# Minibinder mutations against the DNA polymerase V autoproteolytic subunit

The target is the autoproteolytic subunit of bacterial translesion error-prone DNA polymerase V.

Target sequence: MVVGVTVSRLLRIEPAVHPCVVAVAGARVSAGWPSPADDYLDGHIDLSEHLIPRPSSTFLIRVSGWSMRDAGIADGDELIVDRAIEARDGQIVVAVVDDEFVVKTLCLRPPPPRLVAAHPDFPDIALPGRDVQVWGTVTYVLHHAP

Starting binder sequence: SDPILYFNIGPILQMYNSMKKNGEAKEVVKEFEAFLKKHGLSDKSTNEDFDKLTDAERREANRIFTKMFREQDKIEARRAAQ

Predicted complex (target, then binder):
Amino acid sequence: MVVGVTVSRLLRIEPAVHPCVVAVAGARVSAGWPSPADDYLDGHIDLSEHLIPRPSSTFLIRVSGWSMRDAGIADGDELIVDRAIEARDGQIVVAVVDDEFVVKTLCLRPPPPRLVAAHPDFPDIALPGRDVQVWGTVTYVLHHAP
Amino acid sequence: SDPILYFNIGPILQMYNSMKKNGEAKEVVKEFEAFLKKHGLSDKSTNEDFDKLTDAERREANRIFTKMFREQDKIEARRAAQ
């Protein structure tokens, strides 16, 4: 099986990453409908643990170019990519096709499984009968605000 | 064209040094060493040094990285089978 996301260990995020606990500044949601954020508005989170629950399988990768623009990935964005996650239908993945890294949406439904670009000029890449590896699952896109 | 990916070089160099020390993945190790020498880079190079590569050179490096990750996955699978 060429989907090797269960191999989880030799490329760690560097252990010098310390916990980054930030205060969550509150905008209170008015009473009425329950808000899931209300208990967390006055609390703290460890940002690195929140974003990177499995550091040993996770890579931070900066992206240049515009071919995934329709998927919300802009030039200069950074991707948090986890190699331990089995990608699900509709998730953005980093894949290897003909020894080239590509960033595509994994579409499993309806069959056949394929990689789909977020750009109309790029054809789908069918997975059956191709040498394609889903290398890792994109869990976050870090967009630098202007 | 597909986006160009900028990997953090630290983990890549660590993988290279481990393969070299253990005599593993010799073909891709030689390929990466040739790339480093061609561009005035070394196992002491930083992300800033690698960021100076042209788009074409970056794509070449990334193709080598796909091979290195594939070899590393094989190494890990063999170790897990023991």
């Amino acid at each position: 099986m060429v989907v090797g996301v269960t191999v989880s260990r030799l490329l760690r995020i560097e252990p010098a990453v310390h916990p980054c606990v930030v205060a969550v500044a509150g905008a209170r949601v008015s009473a009425g409908w329950p808000s899931p954020a209300d208990d967390y508005l006055d609390g703290h989170i460890d940002l690195s643990e929140h974003l990177i629950p499995r550091p040993s399988s996770t890579f931070l990768i900066r992206v240049s170019g515009w071919s995934m623009r329709d998927a919300g990935i802009a030039d200069g964005d950074e991707l948090i990519v986890d190699r331990a996650i089995e990608a699900r239908d509709g998730q953005i993945v980093v894949a290897v096709v003909d020894d080239e890294f590509v960033v595509k949406t994994l579409c499993l439904r309806p069959p056949p499984p394929r990689l789909v670009a977020a750009h109309p000029d790029f054809p789908d890449i069918a997975l059956p009968g191709r040498d394609v590896q889903v290398w890792g699952t994109v869990t976050y896109v870090l967009h630098h605000a202007p | 064209s597909d986006p160009i990916l900028y990997f953090n070089i630290g983990p890549i160099l660590q993988m290279y040094n481990s393969m070299k020390k253990n005599g593993e993945a010799k073909e891709v190790v030689k390929e990466f060493e040739a790339f480093l020498k061609k561009h005035g880079l070394s196992d002491k190079s930083t992300n800033e040094d690698f960021d100076k590569l042209t788009d074409a050179e970056r794509r070449e490096a990334n193709r080598i990285f796909t091979k290195m990750f594939r070899e590393q996955d094989k190494i890990e699978a063999r170790r897990a089978a023991q």

All structures and binding effects described here are computed, not measured.

## 1. Q72M

For the Q72M variant, predicted binding is about unchanged. Neither glutamine nor methionine at this site in binder helix 4 makes a steady target contact, so the added hydrophobicity seems to have no partner. Q72 stays.

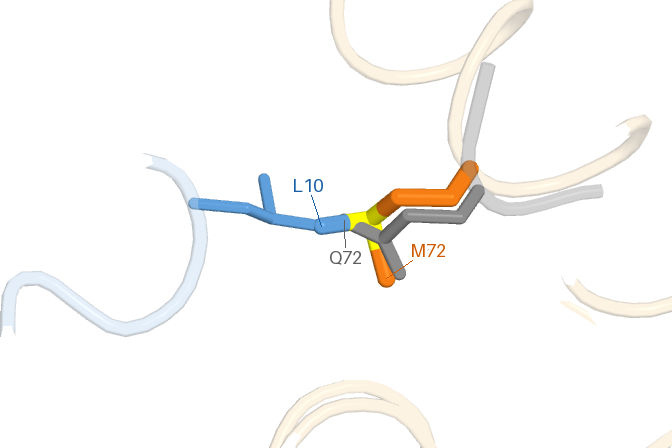
Q72M near target L10, with the old side chain gray, the new one orange and target residues blue. Here and below, any dashes link polar atoms that lie close in one sampled model; the description keeps to bonds found in a majority of the models.

## 2. D73S

The D73S mutation is predicted to destabilize binding. In binder helix 4, D73 forms a salt bridge with target R83 and a hydrogen bond to target Q133. The shorter, neutral serine only grazes R83, suggesting that the charge pair matters. D73 is retained.

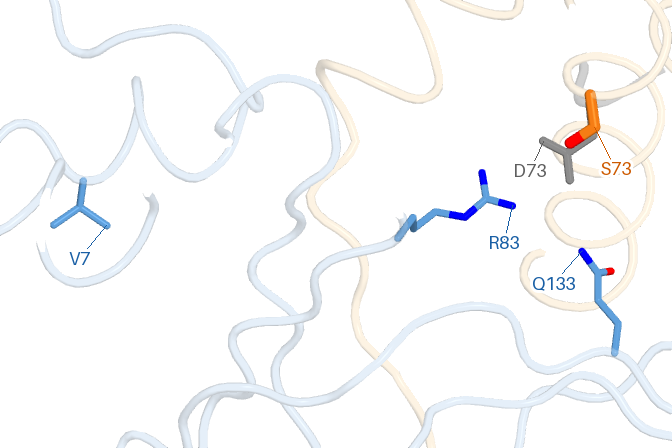
D73S with target V7, R83 and Q133.

## 3. R63L and K67L

R63L and K67L together produce looser predicted binding than the best design so far. In binder helix 4, R63 packs against and forms a salt bridge with target E100, while K67 brushes target D99. L63 only skims D99, L67 has no steady contact, and binder D73 loses its hydrogen bond to target Q133. Removing positive charges beside an acidic loop is a plausible cause, though the mutations are not separated. Neither is kept.

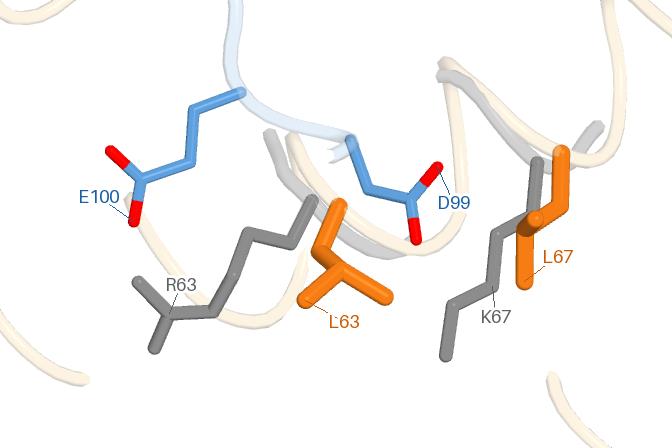
R63L and K67L with target D99 and E100.

## 4. S1D

Variant S1D is predicted to preserve affinity. The binder's N-terminal serine lightly touches target S67 and F122, and aspartate only brushes F122, finding no partner for its charge. S1 stays.

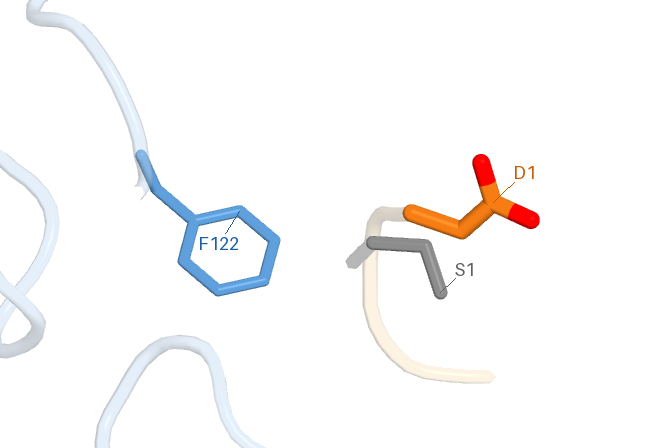
S1D with target F122.

## 5. R70Q

Modelled binding of the R70Q variant is weaker than that of the best design so far. This residue in binder helix 4 trades a salt bridge with target D99 for a hydrogen bond to target Q133. The neutral contact apparently cannot replace the charge pair, and R70 is retained.

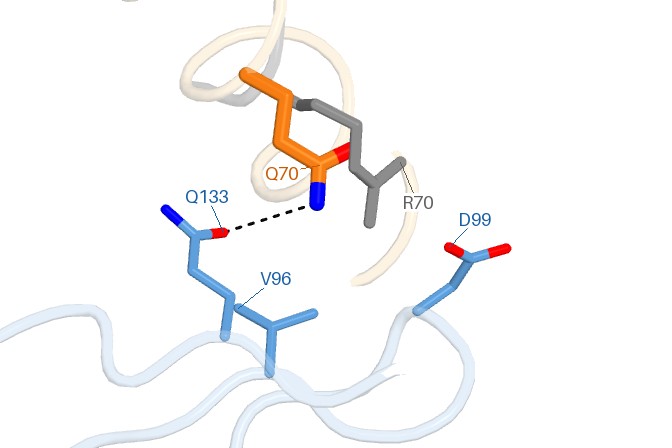
R70Q with target V96, D99 and Q133.

## 6. Y6Q

The Y6Q variant is expected to bind about as strongly as the best design so far. Y6, in the binder's strand, makes a backbone hydrogen bond with target R62 and packs against target R62 and S64. Glutamine keeps both R62 interactions but loses the S64 packing, while binder I4 gains a backbone hydrogen bond to S64. The ring seems dispensable, but the mutation is not adopted.

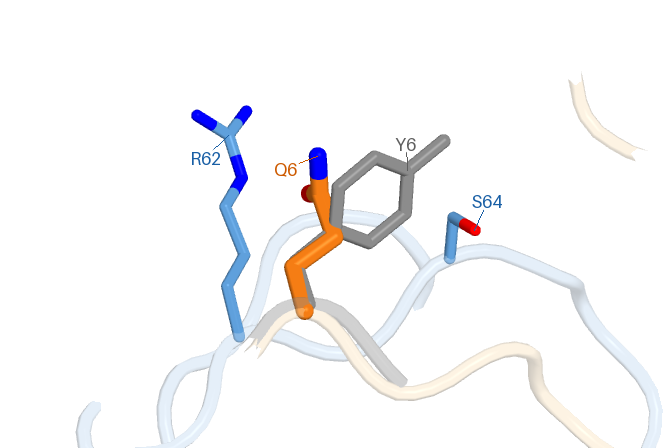
Y6Q with target R62 and S64.

## 7. P11K

For the P11K variant, predicted binding improves. P11, in binder helix 1, has only glancing contact with target L11 and R12. Lysine hydrogen-bonds to the backbone of target T58 and packs against target F59, probably helped by its long aliphatic chain and terminal amine. Binder D73 loses its hydrogen bond to target Q133, which suggests that bond is expendable. P11K is carried forward.

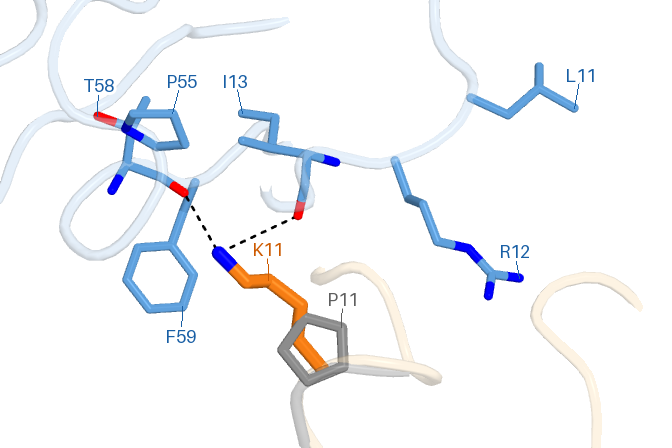
P11K with target L11, R12, P55, T58 and F59.

## 8. F7Y

The F7Y mutation is predicted to destabilize binding severely. From the binder's strand, F7 packs against target I61, F101 and W135. Tyrosine keeps the last two but exchanges I61 for target F59, and binder Y6 loses its packing on target S64. The added hydroxyl probably fits poorly in this hydrophobic site and displaces the ring. F7 is retained.

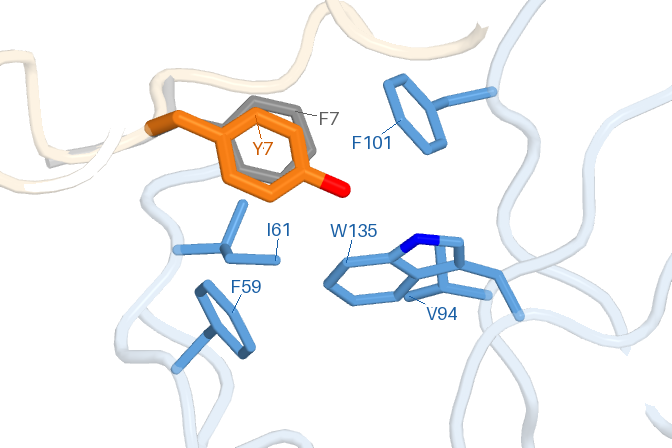
F7Y with target F59, I61, V94, F101 and W135.

## 9. I4F

I4F produces looser predicted binding than the best design so far. This binder strand position keeps its backbone hydrogen bond with target S64 and adds packing there, while binder K11 gains a hydrogen bond to the backbone of target P55. However, binder D2 loses its packing on target V102 and its salt bridge with target K104. The bulkier ring may shift the N-terminus, costing more than it adds. I4 stays.

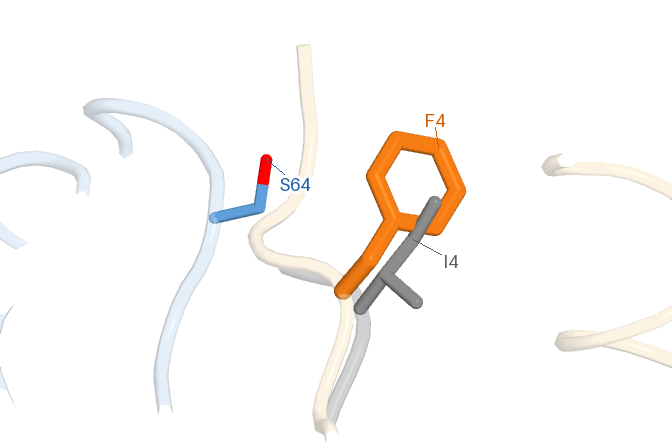
I4F with target S64.

## 10. L5Y and N8M

The variant combining L5Y and N8M is predicted to lower affinity greatly. L5, in the binder's strand, packs against target I61 and F101. Tyrosine additionally reaches target V63, V102 and V103, hydrogen-bonding to the V103 backbone. In the following binder loop, N8 only brushes target L60, whereas M8 packs against it and makes a backbone hydrogen bond.

Binder K11, N62 and D73 also gain contacts, but D2 again loses target V102 and K104, and Y6 loses target S64. Crowding near the N-terminus may contribute, although the contacts do not explain so large a decline and neither mutation is isolated. Both are dropped.

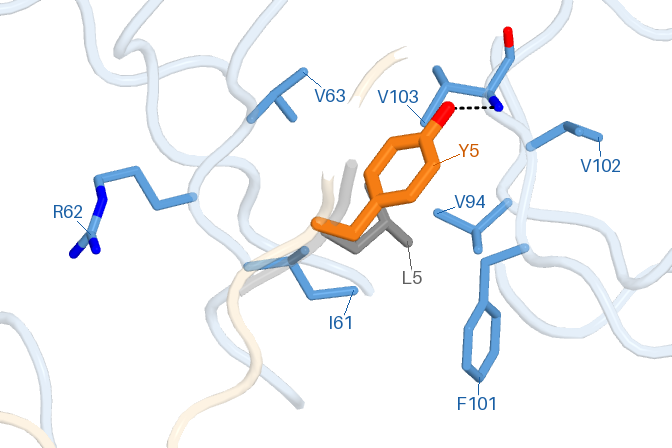
L5Y with target I61, V63, F101, V102 and V103.

## 11. F7Q

Modelled binding of the F7Q variant is far weaker than that of the best design so far. No reliable bound arrangement emerges, so its contacts are unknown. A polar amide is presumably a poor substitute for the ring that packs against target I61, F101 and W135. F7 is retained.

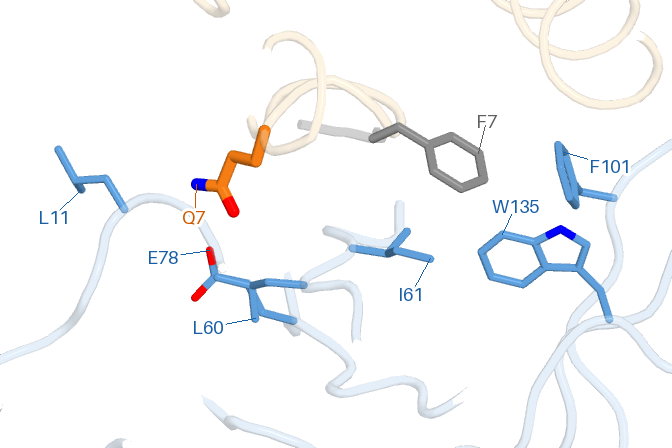
F7Q laid onto the earlier design's pose, with target I61, F101 and W135.

## 12. F7M and K11P

The variant with F7M and K11P is expected to bind less strongly than the best design so far. Methionine preserves the packing against target I61, F101 and W135. Proline gives up target T58 and F59 and only grazes target S8, while binder N62 and R63 gain packing on target F101 and D99, respectively. Undoing the favorable P11K mutation could account for the decline, leaving the effect of methionine uncertain. Neither is kept.

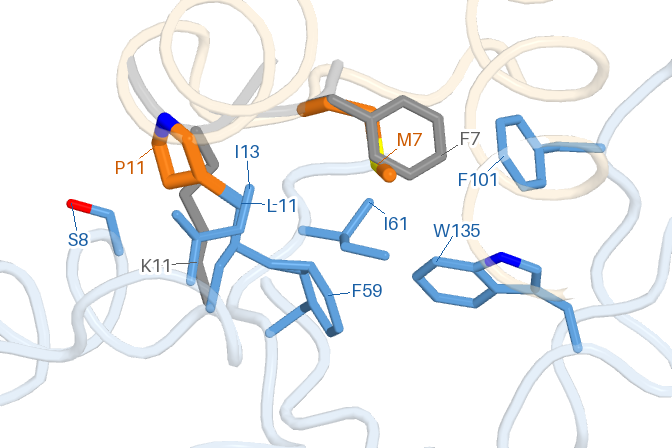
F7M and K11P with target S8, F59, I61, F101 and W135.

## 13. S1T

For the S1T variant, predicted binding remains about the same. Binder S1 skims target F122, and threonine adds only a faint touch on target S67. As with S1D, the terminus seems to contribute little. S1 stays.

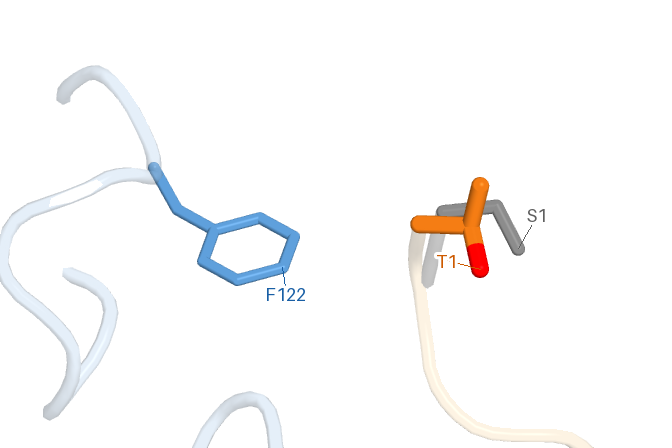
S1T with target F122.

## 14. Y6H and T66I

Together, Y6H and T66I are predicted to stabilize binding. In the binder's strand, histidine keeps the backbone bond and packing with target R62, loses packing on target S64, and adds hydrogen bonds to both. In binder helix 4, isoleucine keeps threonine's packing on target V96, D99 and F101 and extends it to target E100. Binder N62 also gains packing on F101.

A polar ring plausibly suits R62 and S64, and a nonpolar side chain V96 and F101, but neither mutation can be credited alone. Both are carried forward.

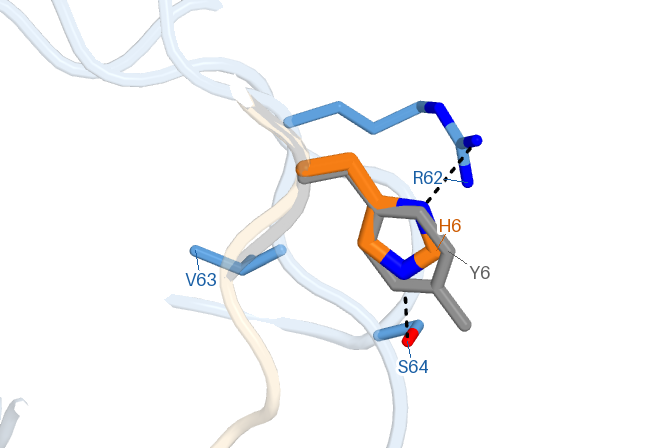
Y6H with target R62, V63 and S64.

## 15. F7L and I66F

F7L with I66F produces much looser predicted binding than the best design so far. Binder L7 keeps target I61 but loses target F101 and W135. Binder F66 keeps target V96 and F101 and reaches target Q133, but leaves target D99 and E100.

Although binder L5 and R63 gain packing, P3 loses target V103, F69 loses target F101, and R70 loses its salt bridge with target D99. Leucine may underfill the hydrophobic site while phenylalanine displaces helix 4, but these effects are not separated. Both mutations are dropped.

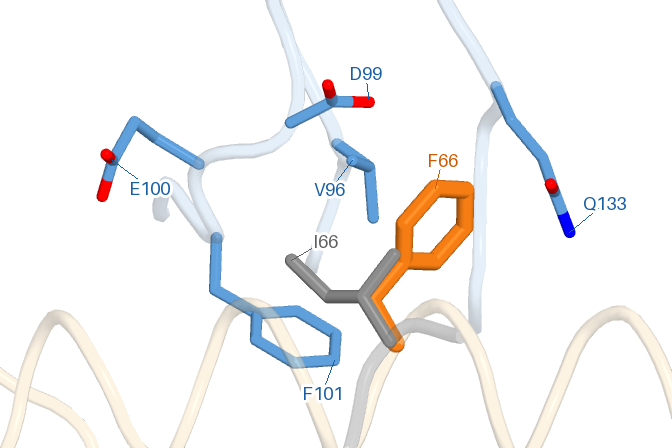
I66F with target V96, D99, E100, F101 and Q133.

## 16. P3D

Variant P3D is predicted to enhance affinity. In the binder's N-terminal loop, P3 packs against target V103. Aspartate instead lies against target V63, S64, G65 and S67, hydrogen-bonding to the backbone of W66 and S67 and making a further bond to S67. Its carboxylate likely suits the backbone amides of this target loop. Binder D2 also gains packing on target F122, and L5 on target V94 and V103. P3D is carried forward.

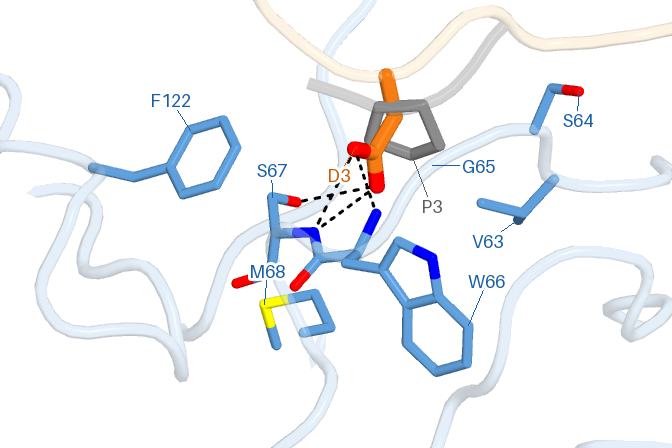
P3D with target V63, S64, G65, W66 and S67.

## The resulting design

The best design overall carries P3D, Y6H, P11K and T66I. Its interface is confidently modelled, and its predicted binding is far better than that of the starting binder.

Final sequence: SDDILHFNIGKILQMYNSMKKNGEAKEVVKEFEAFLKKHGLSDKSTNEDFDKLTDAERREANRIFIKMFREQDKIEARRAAQ

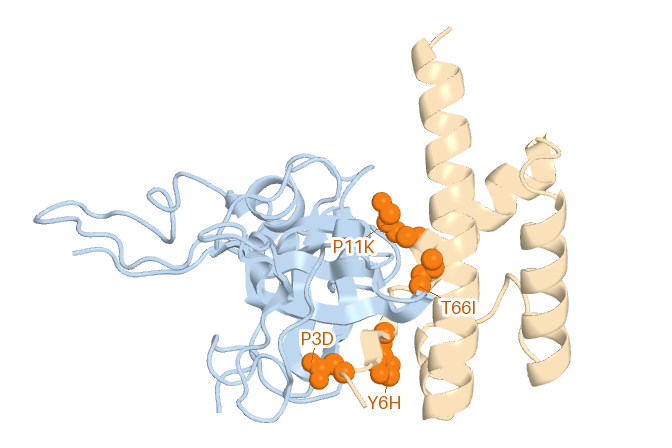
The final complex, with the target pale blue, the binder pale orange and side chains that differ from the start as orange spheres.

## What the target wants from a binder

The predictions favor backbone pairing of binder positions 4, 6 and 8 with target S64, R62 and L60, supported by hydrophobic packing from binder L5, F7, I66 and F69 around target F101. Phenylalanine is preferred at position 7: tyrosine and glutamine are highly unfavorable, while methionine and leucine appear only in unfavorable pairs. Position 6 accepts polar side chains, and histidine there is favored in combination with I66.

Around this core, the models favor aspartate at binder position 3 for the target's G65–S67 loop, and lysine at position 11 for target F59 and the nearby backbone. They also favor keeping the salt bridges from binder R70 and D73 to target D99 and R83, and probably those from binder R63 and D2 to target E100 and K104. Binder D51 pairs with target R62 but is untested.

The mutations tried at positions 1 and 72 make little predicted difference. The predictions argue against neutralizing the paired charges of helix 4 and against an aromatic ring at position 4, and, less certainly, at 5 and 66, where new contacts coincide with the loss of existing ones.